# Reshaping a nanobody against a cytochrome c domain

The target was a cytochrome c domain-containing protein from an unclassified Nitrospirota bacterium, possibly one domain of a longer chain.

Target sequence: MSCSCVSRATAGSALAAGNKAEGAKVYKQQCAACHGDTGKGDGPSAKTLKPAPTNLTDAKLMSSRSDADLAKIVKDGGAKHGKSPLMPGLGATWSKQQMDDMVAHMRDLCKCQGKK

Starting nanobody: QVQLVESGGGSVQAGGSLRLSCAASGNTSGLRVMGWFRQGPGKEREGVASIDLKTGSIYYTDSVKGRFTISQDNAKNTIYLQMNSLKPEDTAMYFCAGFAFDYVPDLGPQARIYWGRGTQVTVSS

In silico complex, binder last:
Amino acid sequence: MSCSCVSRATAGSALAAGNKAEGAKVYKQQCAACHGDTGKGDGPSAKTLKPAPTNLTDAKLMSSRSDADLAKIVKDGGAKHGKSPLMPGLGATWSKQQMDDMVAHMRDLCKCQGKK
Amino acid sequence: QVQLVESGGGSVQAGGSLRLSCAASGNTSGLRVMGWFRQGPGKEREGVASIDLKTGSIYYTDSVKGRFTISQDNAKNTIYLQMNSLKPEDTAMYFCAGFAFDYVPDLGPQARIYWGRGTQVTVSS
């Protein structure tokens, strides 16, 4: 009997040059309270927010944004991009790899690709 | 875990000034953003100003730019809103809000939003 977990192959993680599993871990800790564990904008803190947190599973909306657009929002924070003034620019202190990981997770949430 | 207490509200004639304060207490080590929201009569709550305590990035809604200034006093865990050239449309309940990371054993830092009770600002024409 193997002492390790059975790994499932996951297609597509390399397309965004990021590690979506690492992005998901950070997302759970730093984003999910507002955006929800599955990205639907329904986190425990979402009820009091104006505007409401973006539904990151909305493939039409998310496809209209390039990976660079997403990175800029995460880097600048919500206030500069028409989101909640309370959404911090968490990515301002992240490495490029950390940002790539988060973008990969966000693409996994929407099951989509961004425009070029 | 964080308490936010506003003060400095009151009544003033149009063109006047007020300074709001919001003191944060409790476990404030995880506070990342603080800001001001307001809710006028018959209106929804709206963001007014905020400051990212780590990066120094400041936001103002368009209707207050040039008239309101947000600032912080790091030593006192307090933010201020200096409101100059007040107009009757600035009349509202003003709320302090905070975005914080609260440490939770086994889960690590978890993001939370905190609200104060509000302080009334009334601007007479």
């Amino acid at each position: 009997m193997s002492c390790s977990c059975v790994s499932r192959a996951t297609a597509g993680s390399a397309l965004a040059a990021g590690n979506k599993a690492e992005g998901a871990k950070v997302y759970k800790q730093q984003c999910a309270a507002c955006h929800g564990d599955t990205g639907k904008g329904d986190g425990p803190s979402a009820k009091t927010l104006k505007p409401a947190p973006t539904n990151l599973t909305d493939a039409k909306l998310m496809s209209s944004r390039s990976d660079a657009d997403l990175a800029k929002i995460v880097k600048d924070g919500g206030a500069k991009h028409g989101k909640s003034p309370l959404m911090p620019g968490l990515g301002a202190t992240w490495s490029k790899q950390q940002m790539d990981d988060m973008v990969a997770h966000m693409r996994d949430l929407c099951k989509c690709q961004g425009k070029k | 875990q964080v308490q936010l207490v506003e003060s400095g509200g009151g009544s003033v004639q149009a063109g006047g000034s007020l300074r709001l304060s919001c003191a944060a207490s409790g476990n404030t080590s995880g506070l990342r953003v603080m800001g001001w929201f307001r809710q006028g009569p018959g209106k929804e709550r709206e963001g007014v100003a905020s400051i990212d305590l780590k990066t120094g990035s400041i936001y103002y809604t368009d209707s207050v730019k040039g008239r309101f200034t947000i600032s912080q006093d790091n030593a006192k865990n307090t933010i201020y809103l200096q409101m100059n050239s007040l107009k009757p449309e600035d009349t509202a309940m003003y709320f302090c809000a905070g975005f914080a990371f609260d440490y939770v054993p086994d889960l690590g830092p978890q993001a939370r939003i905190y609200w104060g009770r509000g302080t009334q600002v009334t601007v007479s024409s």

The site included the target's loop residues Ala79, Pro85, Leu86, Pro88 and Gly89, another loop stretch from Ser45 to Lys50, and helical residues such as Gln29, Gln30, Leu90 and Ala92. Numbering runs sequentially along each chain and follows no antibody scheme. All structures and binding outcomes here were computed, with no experiment behind them. Each round was compared with the parent sequence, the best design up to that point.

## 1. S50P+F101L

S50P+F101L left predicted binding about the same and was not kept. In CDR2, proline still rested on the target's Pro85 but, lacking a hydroxyl, lost serine's hydrogen bond to that backbone. In CDR3, leucine covered the target's Gln30 and Leu90 as phenylalanine had. New backbone hydrogen bonds from CDR3 to the target's Gln29 may have offset the loss.

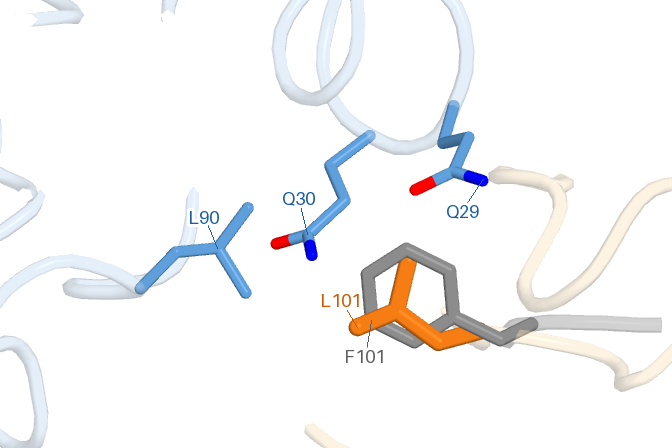
F101L near Gln29, Gln30 and Leu90, with the old side chain gray, the new one orange and target residues blue. In every panel, a dashed line is a polar contact in that particular model; only those that persist from model to model count as bonds in the text.

## 2. T55I+A97G

T55I+A97G outperformed the starting design in silico and became the parent sequence. In CDR2, threonine had grazed the target's Ala92, and the larger, nonpolar isoleucine also brushed Gly89 and Thr93. Glycine in CDR3 gave up most of alanine's contact with the target's Leu86, while framework Trp115 gained packing there. Removing the methyl group may have made room, though neither change was tested alone.

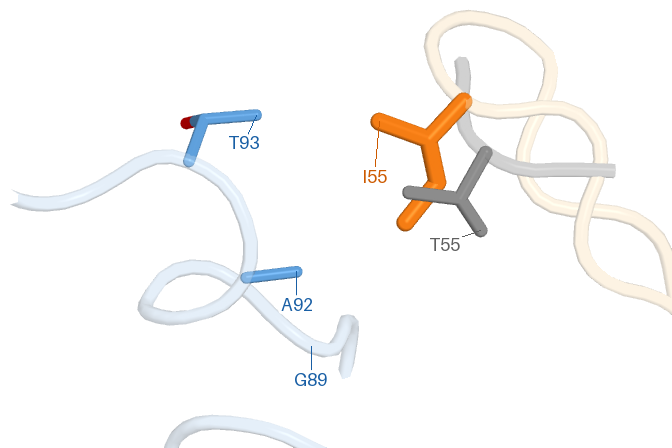
T55I beside the target's Gly89, Ala92 and Thr93.

## 3. Y59W+F99L

Y59W+F99L made no clear difference in silico, so the parent sequence stood. Tryptophan in CDR2 retained tyrosine's packing on the target's Ala79 and Pro85 and added a hydrogen bond to the Ala79 backbone. In CDR3, leucine replaced phenylalanine against the target's Pro88.

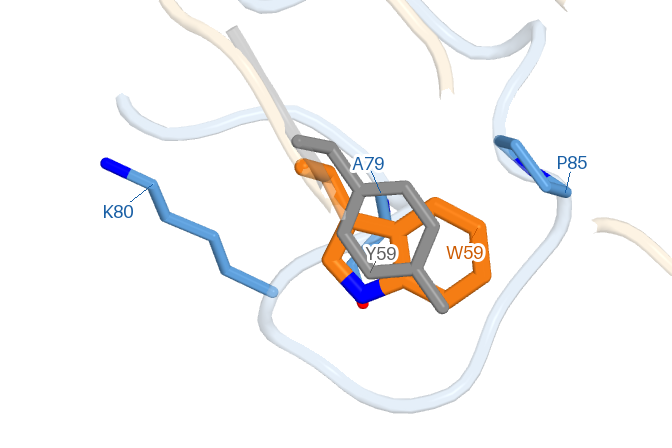
Y59W with the target's Ala79, Lys80 and Pro85.

## 4. V33A+F99A

V33A+F99A was predicted to destabilize the complex severely and was discarded. Val33 in CDR1 had covered the target's Leu86 and Pro88, and Phe99 in CDR3 had also pressed on Pro88. The variant could not be docked reliably, plausibly because alanines left this hydrophobic patch uncovered.

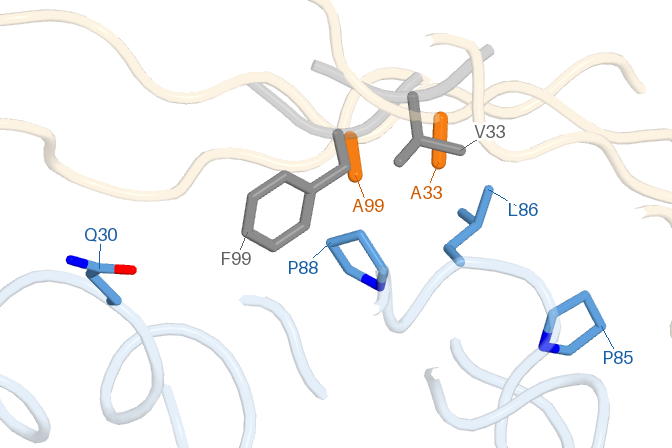
V33A+F99A around the target's Pro85, Leu86 and Pro88.

## 5. Q110F+I113Y

With Q110F+I113Y, predicted binding was far weaker, and the pair was dropped. In CDR3, Gln110 had only skimmed the target's Gln29, whereas Ile113 had nestled among its Cys34, Ser45, Leu49 and Leu86. No trustworthy bound structure emerged. Tyrosine may have been too bulky for that niche, although the new phenylalanine could also have interfered.

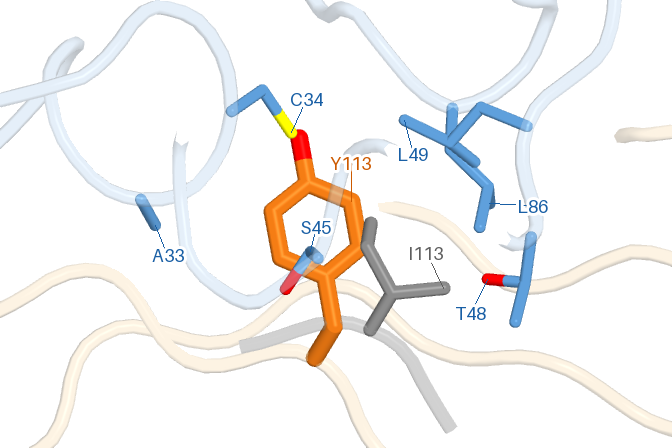
I113Y among the target's Cys34, Ser45, Leu49 and Leu86.

## 6. M34L+Y59W

M34L+Y59W was predicted to boost binding and was carried forward. Trp59 again added a hydrogen bond to the target's Ala79 backbone. The binder's Arg32 gained one to the target's Gly89, while its Ser50 lost one to Pro85. Position 34 in CDR1 made no lasting target contact with either side chain. Since Y59W had also appeared in neutral round 3, the gain may have depended on its partner, but the contacts did not show how.

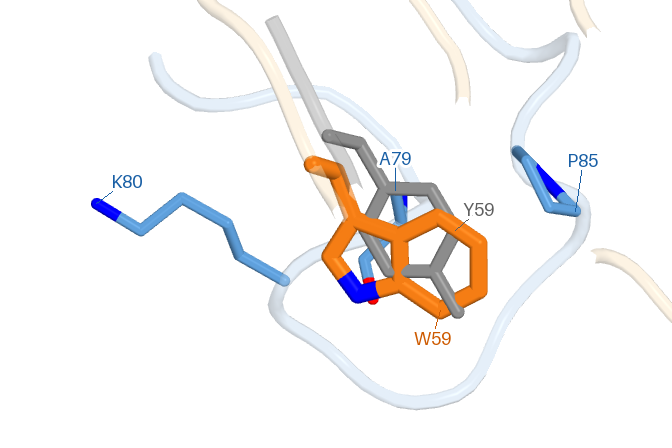
Y59W next to the target's Ala79, Lys80 and Pro85.

## 7. I55S+F99L

I55S+F99L underperformed in silico and was set aside. The binder's Ile55, by now seated on the target's Ala92, became a small polar serine with no persistent contact. Leu99 held the target's Pro88 but lost the Leu86 packing that Phe99 made in this parent sequence. Either loss of nonpolar contact could have contributed.

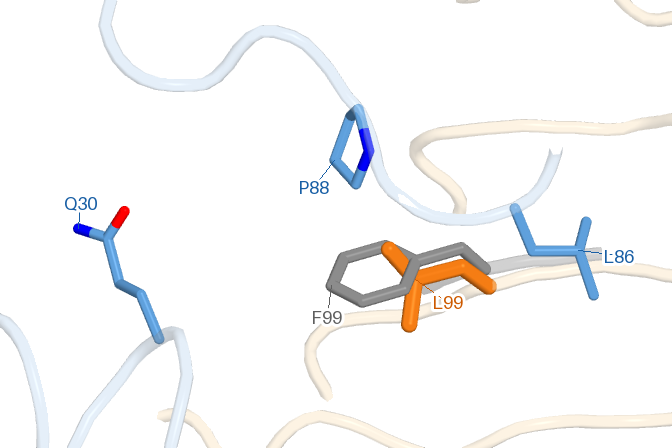
F99L facing the target's Gln30, Leu86 and Pro88.

## 8. G98E+P109L

G98E+P109L was expected to hurt badly and went no further. In CDR3, Gly98 had lain at the edge of the target's Leu86, and Pro109 had leaned on its Gln29. The modelled placement became unreliable. Glutamate may have forced a charge against a nonpolar surface, or losing proline may have loosened the loop.

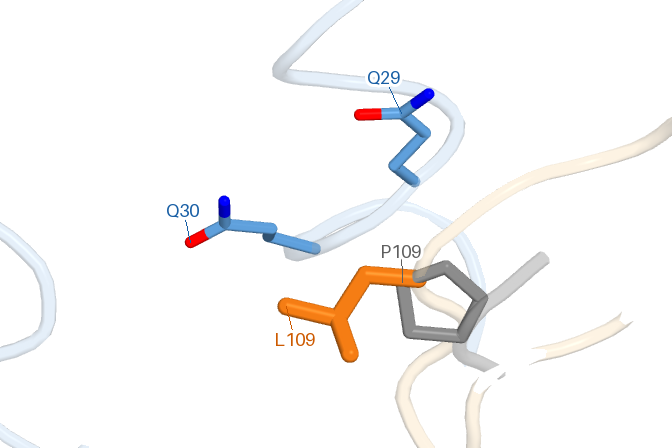
P109L beside the target's Gln29 and Gln30.

## 9. V33Y+S50M

V33Y+S50M was predicted to diminish binding sharply and was rejected. The binder's Val33 had fitted against the target's Leu86 and Pro88, with Ser50 lightly touching Ala79 and Pro85. Both replacements were larger, and crowding may explain why no credible complex formed. Together with round 4, this suggested that position 33 needed a mid-sized side chain, though both tests included another change.

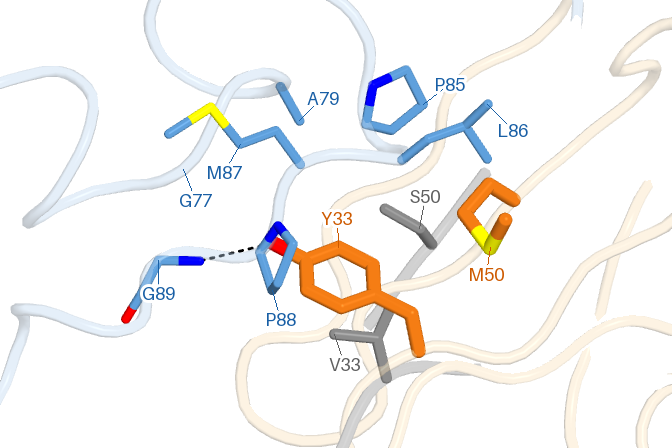
V33Y+S50M near the target's Ala79, Pro85, Leu86 and Pro88.

## 10. D52W+W59L

D52W+W59L fell far short of the parent sequence in silico and was abandoned. In CDR2, a large ring replaced Asp52, which had bordered the target's Pro88 and Gly89. Leucine removed the Trp59 ring that had covered the target's Ala79 and Pro85 and donated a hydrogen bond. With docking uncertain, crowding and lost contact both remained possible causes.

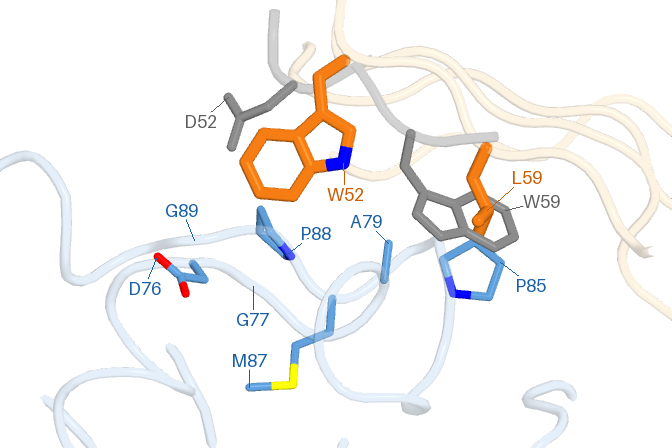
D52W+W59L near the target's Ala79, Pro85, Pro88 and Gly89.

## 11. I55P+G97S

Predicted binding was weaker with I55P+G97S, which was not retained. Proline in CDR2, like serine earlier, lost isoleucine's contact with the target's Ala92. Ser97 packed on the target's Leu86, but the binder's Trp115 no longer did, again hinting that these positions competed for space. The binder's Asp52 gained packing on the target's Pro88, while its Arg32 lost the hydrogen bond to Gly89.

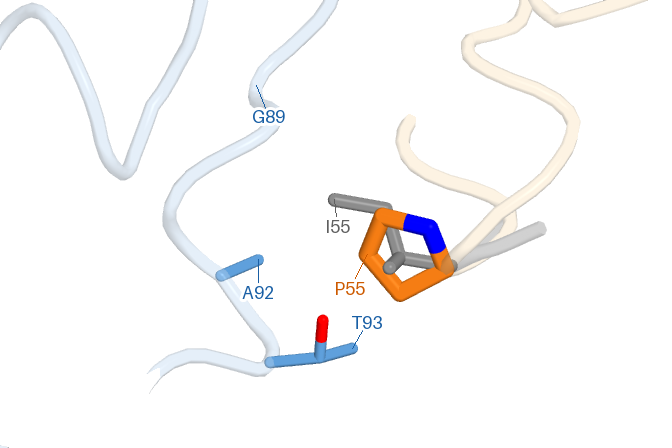
I55P beside the target's Gly89, Ala92 and Thr93.

## 12. G97V+A111Q

G97V+A111Q was predicted to destabilize the complex greatly, leaving the parent sequence in place. In CDR3, Gly97 had just reached the target's Leu86, and the Ala111 backbone had hydrogen-bonded to its Ser45. The variant found no convincing position. Branched valine may have crowded Leu86, or the longer glutamine may have displaced the loop.

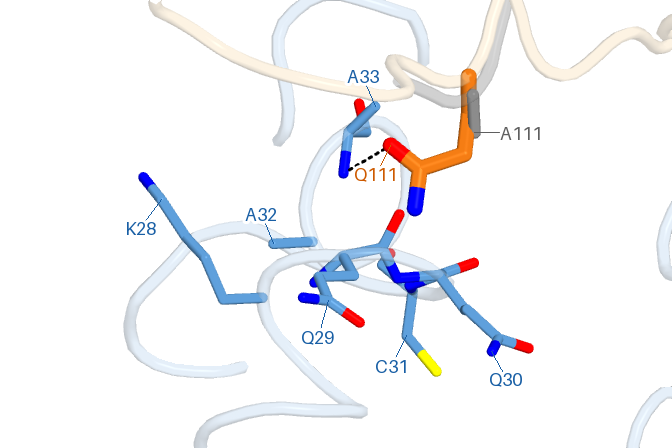
A111Q near the target's Gln29, Gln30 and Ala33.

## 13. F99L+L107R

F99L+L107R was expected to help and became the parent sequence. This time Leu99 preserved packing on the target's Leu86 and Pro88. In CDR3, Leu107 had made no stable contact, and arginine merely grazed the target's Lys28, a like charge. The binder's Ile113 lost contact with the target's Cys34. These contacts did not explain the gain, though arginine may have suited an exposed position better.

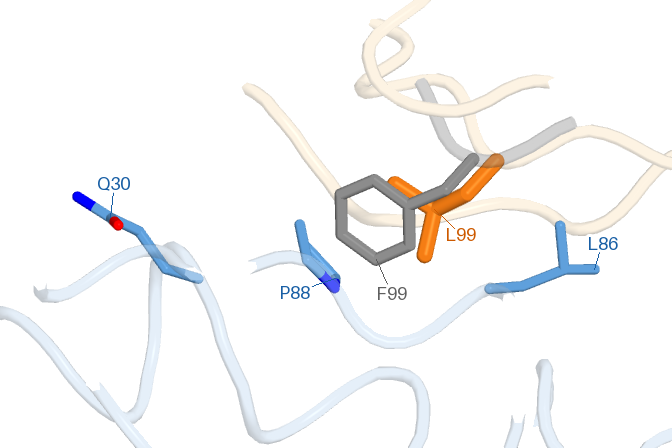
F99L with the target's Gln30, Leu86 and Pro88.

## 14. F101Y+Q110A

Predicted binding was stronger with F101Y+Q110A, and both changes were kept. Tyrosine in CDR3 retained the ring's packing on the target's Gln30 and Leu90, and its added hydroxyl allowed a hydrogen bond to the Gln30 backbone. Alanine trimmed Gln110's glancing contacts with the target's Lys28, Gln29 and Ala33, leaving only Gln29. The new bond was a plausible contributor, but its effect was not isolated.

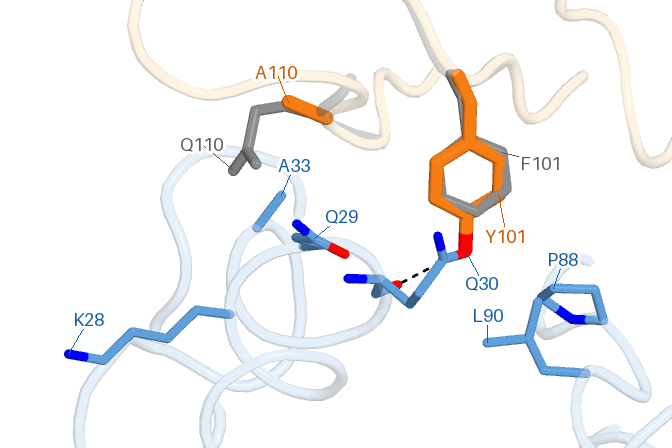
F101Y+Q110A among the target's Lys28, Gln29, Gln30, Ala33 and Leu90.

## 15. W59M+Y101H

W59M+Y101H underperformed heavily in silico and was not adopted. Methionine in CDR2 kept the target's Ala79 and Pro85 but lost tryptophan's contact with Lys80. Histidine in CDR3 lost both the hydrogen bond to the target's Gln30 and the packing on Gln30 and Leu90, only brushing Gln29. The smaller, more polar ring probably filled that spot poorly.

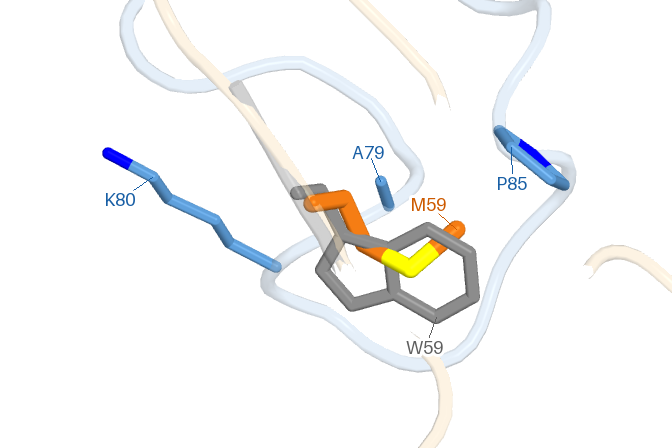
W59M beside the target's Ala79, Lys80 and Pro85.

## What the predictions favor

The round 14 design was the best overall, far outperforming the start in silico with a confidently modelled interface. It carried M34L+T55I+Y59W+A97G+F99L+F101Y+L107R+Q110A.

Final nanobody: QVQLVESGGGSVQAGGSLRLSCAASGNTSGLRVLGWFRQGPGKEREGVASIDLKIGSIWYTDSVKGRFTISQDNAKNTIYLQMNSLKPEDTAMYFCGGLAYDYVPDRGPAARIYWGRGTQVTVSS

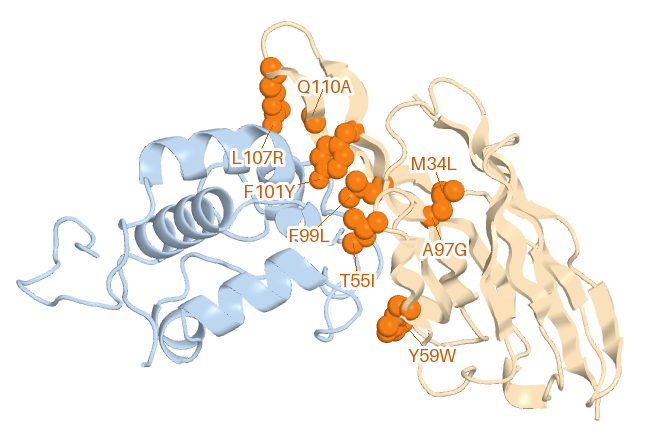
The final complex, with the target pale blue, the binder pale orange and side chains differing from the start as orange spheres.

Because changes came in pairs, preferences at single positions remain inferences. The predictions favor close hydrophobic cover of the target's Pro85, Leu86 and Pro88, supplied by the binder's Val33, Phe37, Leu99, Ile113 and Trp115, with glycine at 97 apparently leaving room.

Around that core, they favor a large aromatic at binder position 59 against the target's Ala79, Lys80 and Pro85, tyrosine at 101 against Gln30 and Leu90, and isoleucine at 55 against Ala92. Hydrogen bonds completed the modelled interface, running from the binder's Arg32 and Asp52 to the target's Gly89, Ser50 to Pro85, Tyr101 to Gln30, Ala111 to Ser45 and Trp115 to Thr48.

The predictions argue against stripping binder positions 33 and 99 to alanine, shrinking 55, removing the ring at 59 or placing histidine at 101. They also discourage added bulk at 33, 50, 52, 97, 111 and 113, a charge at 98, and loss of the proline at 109.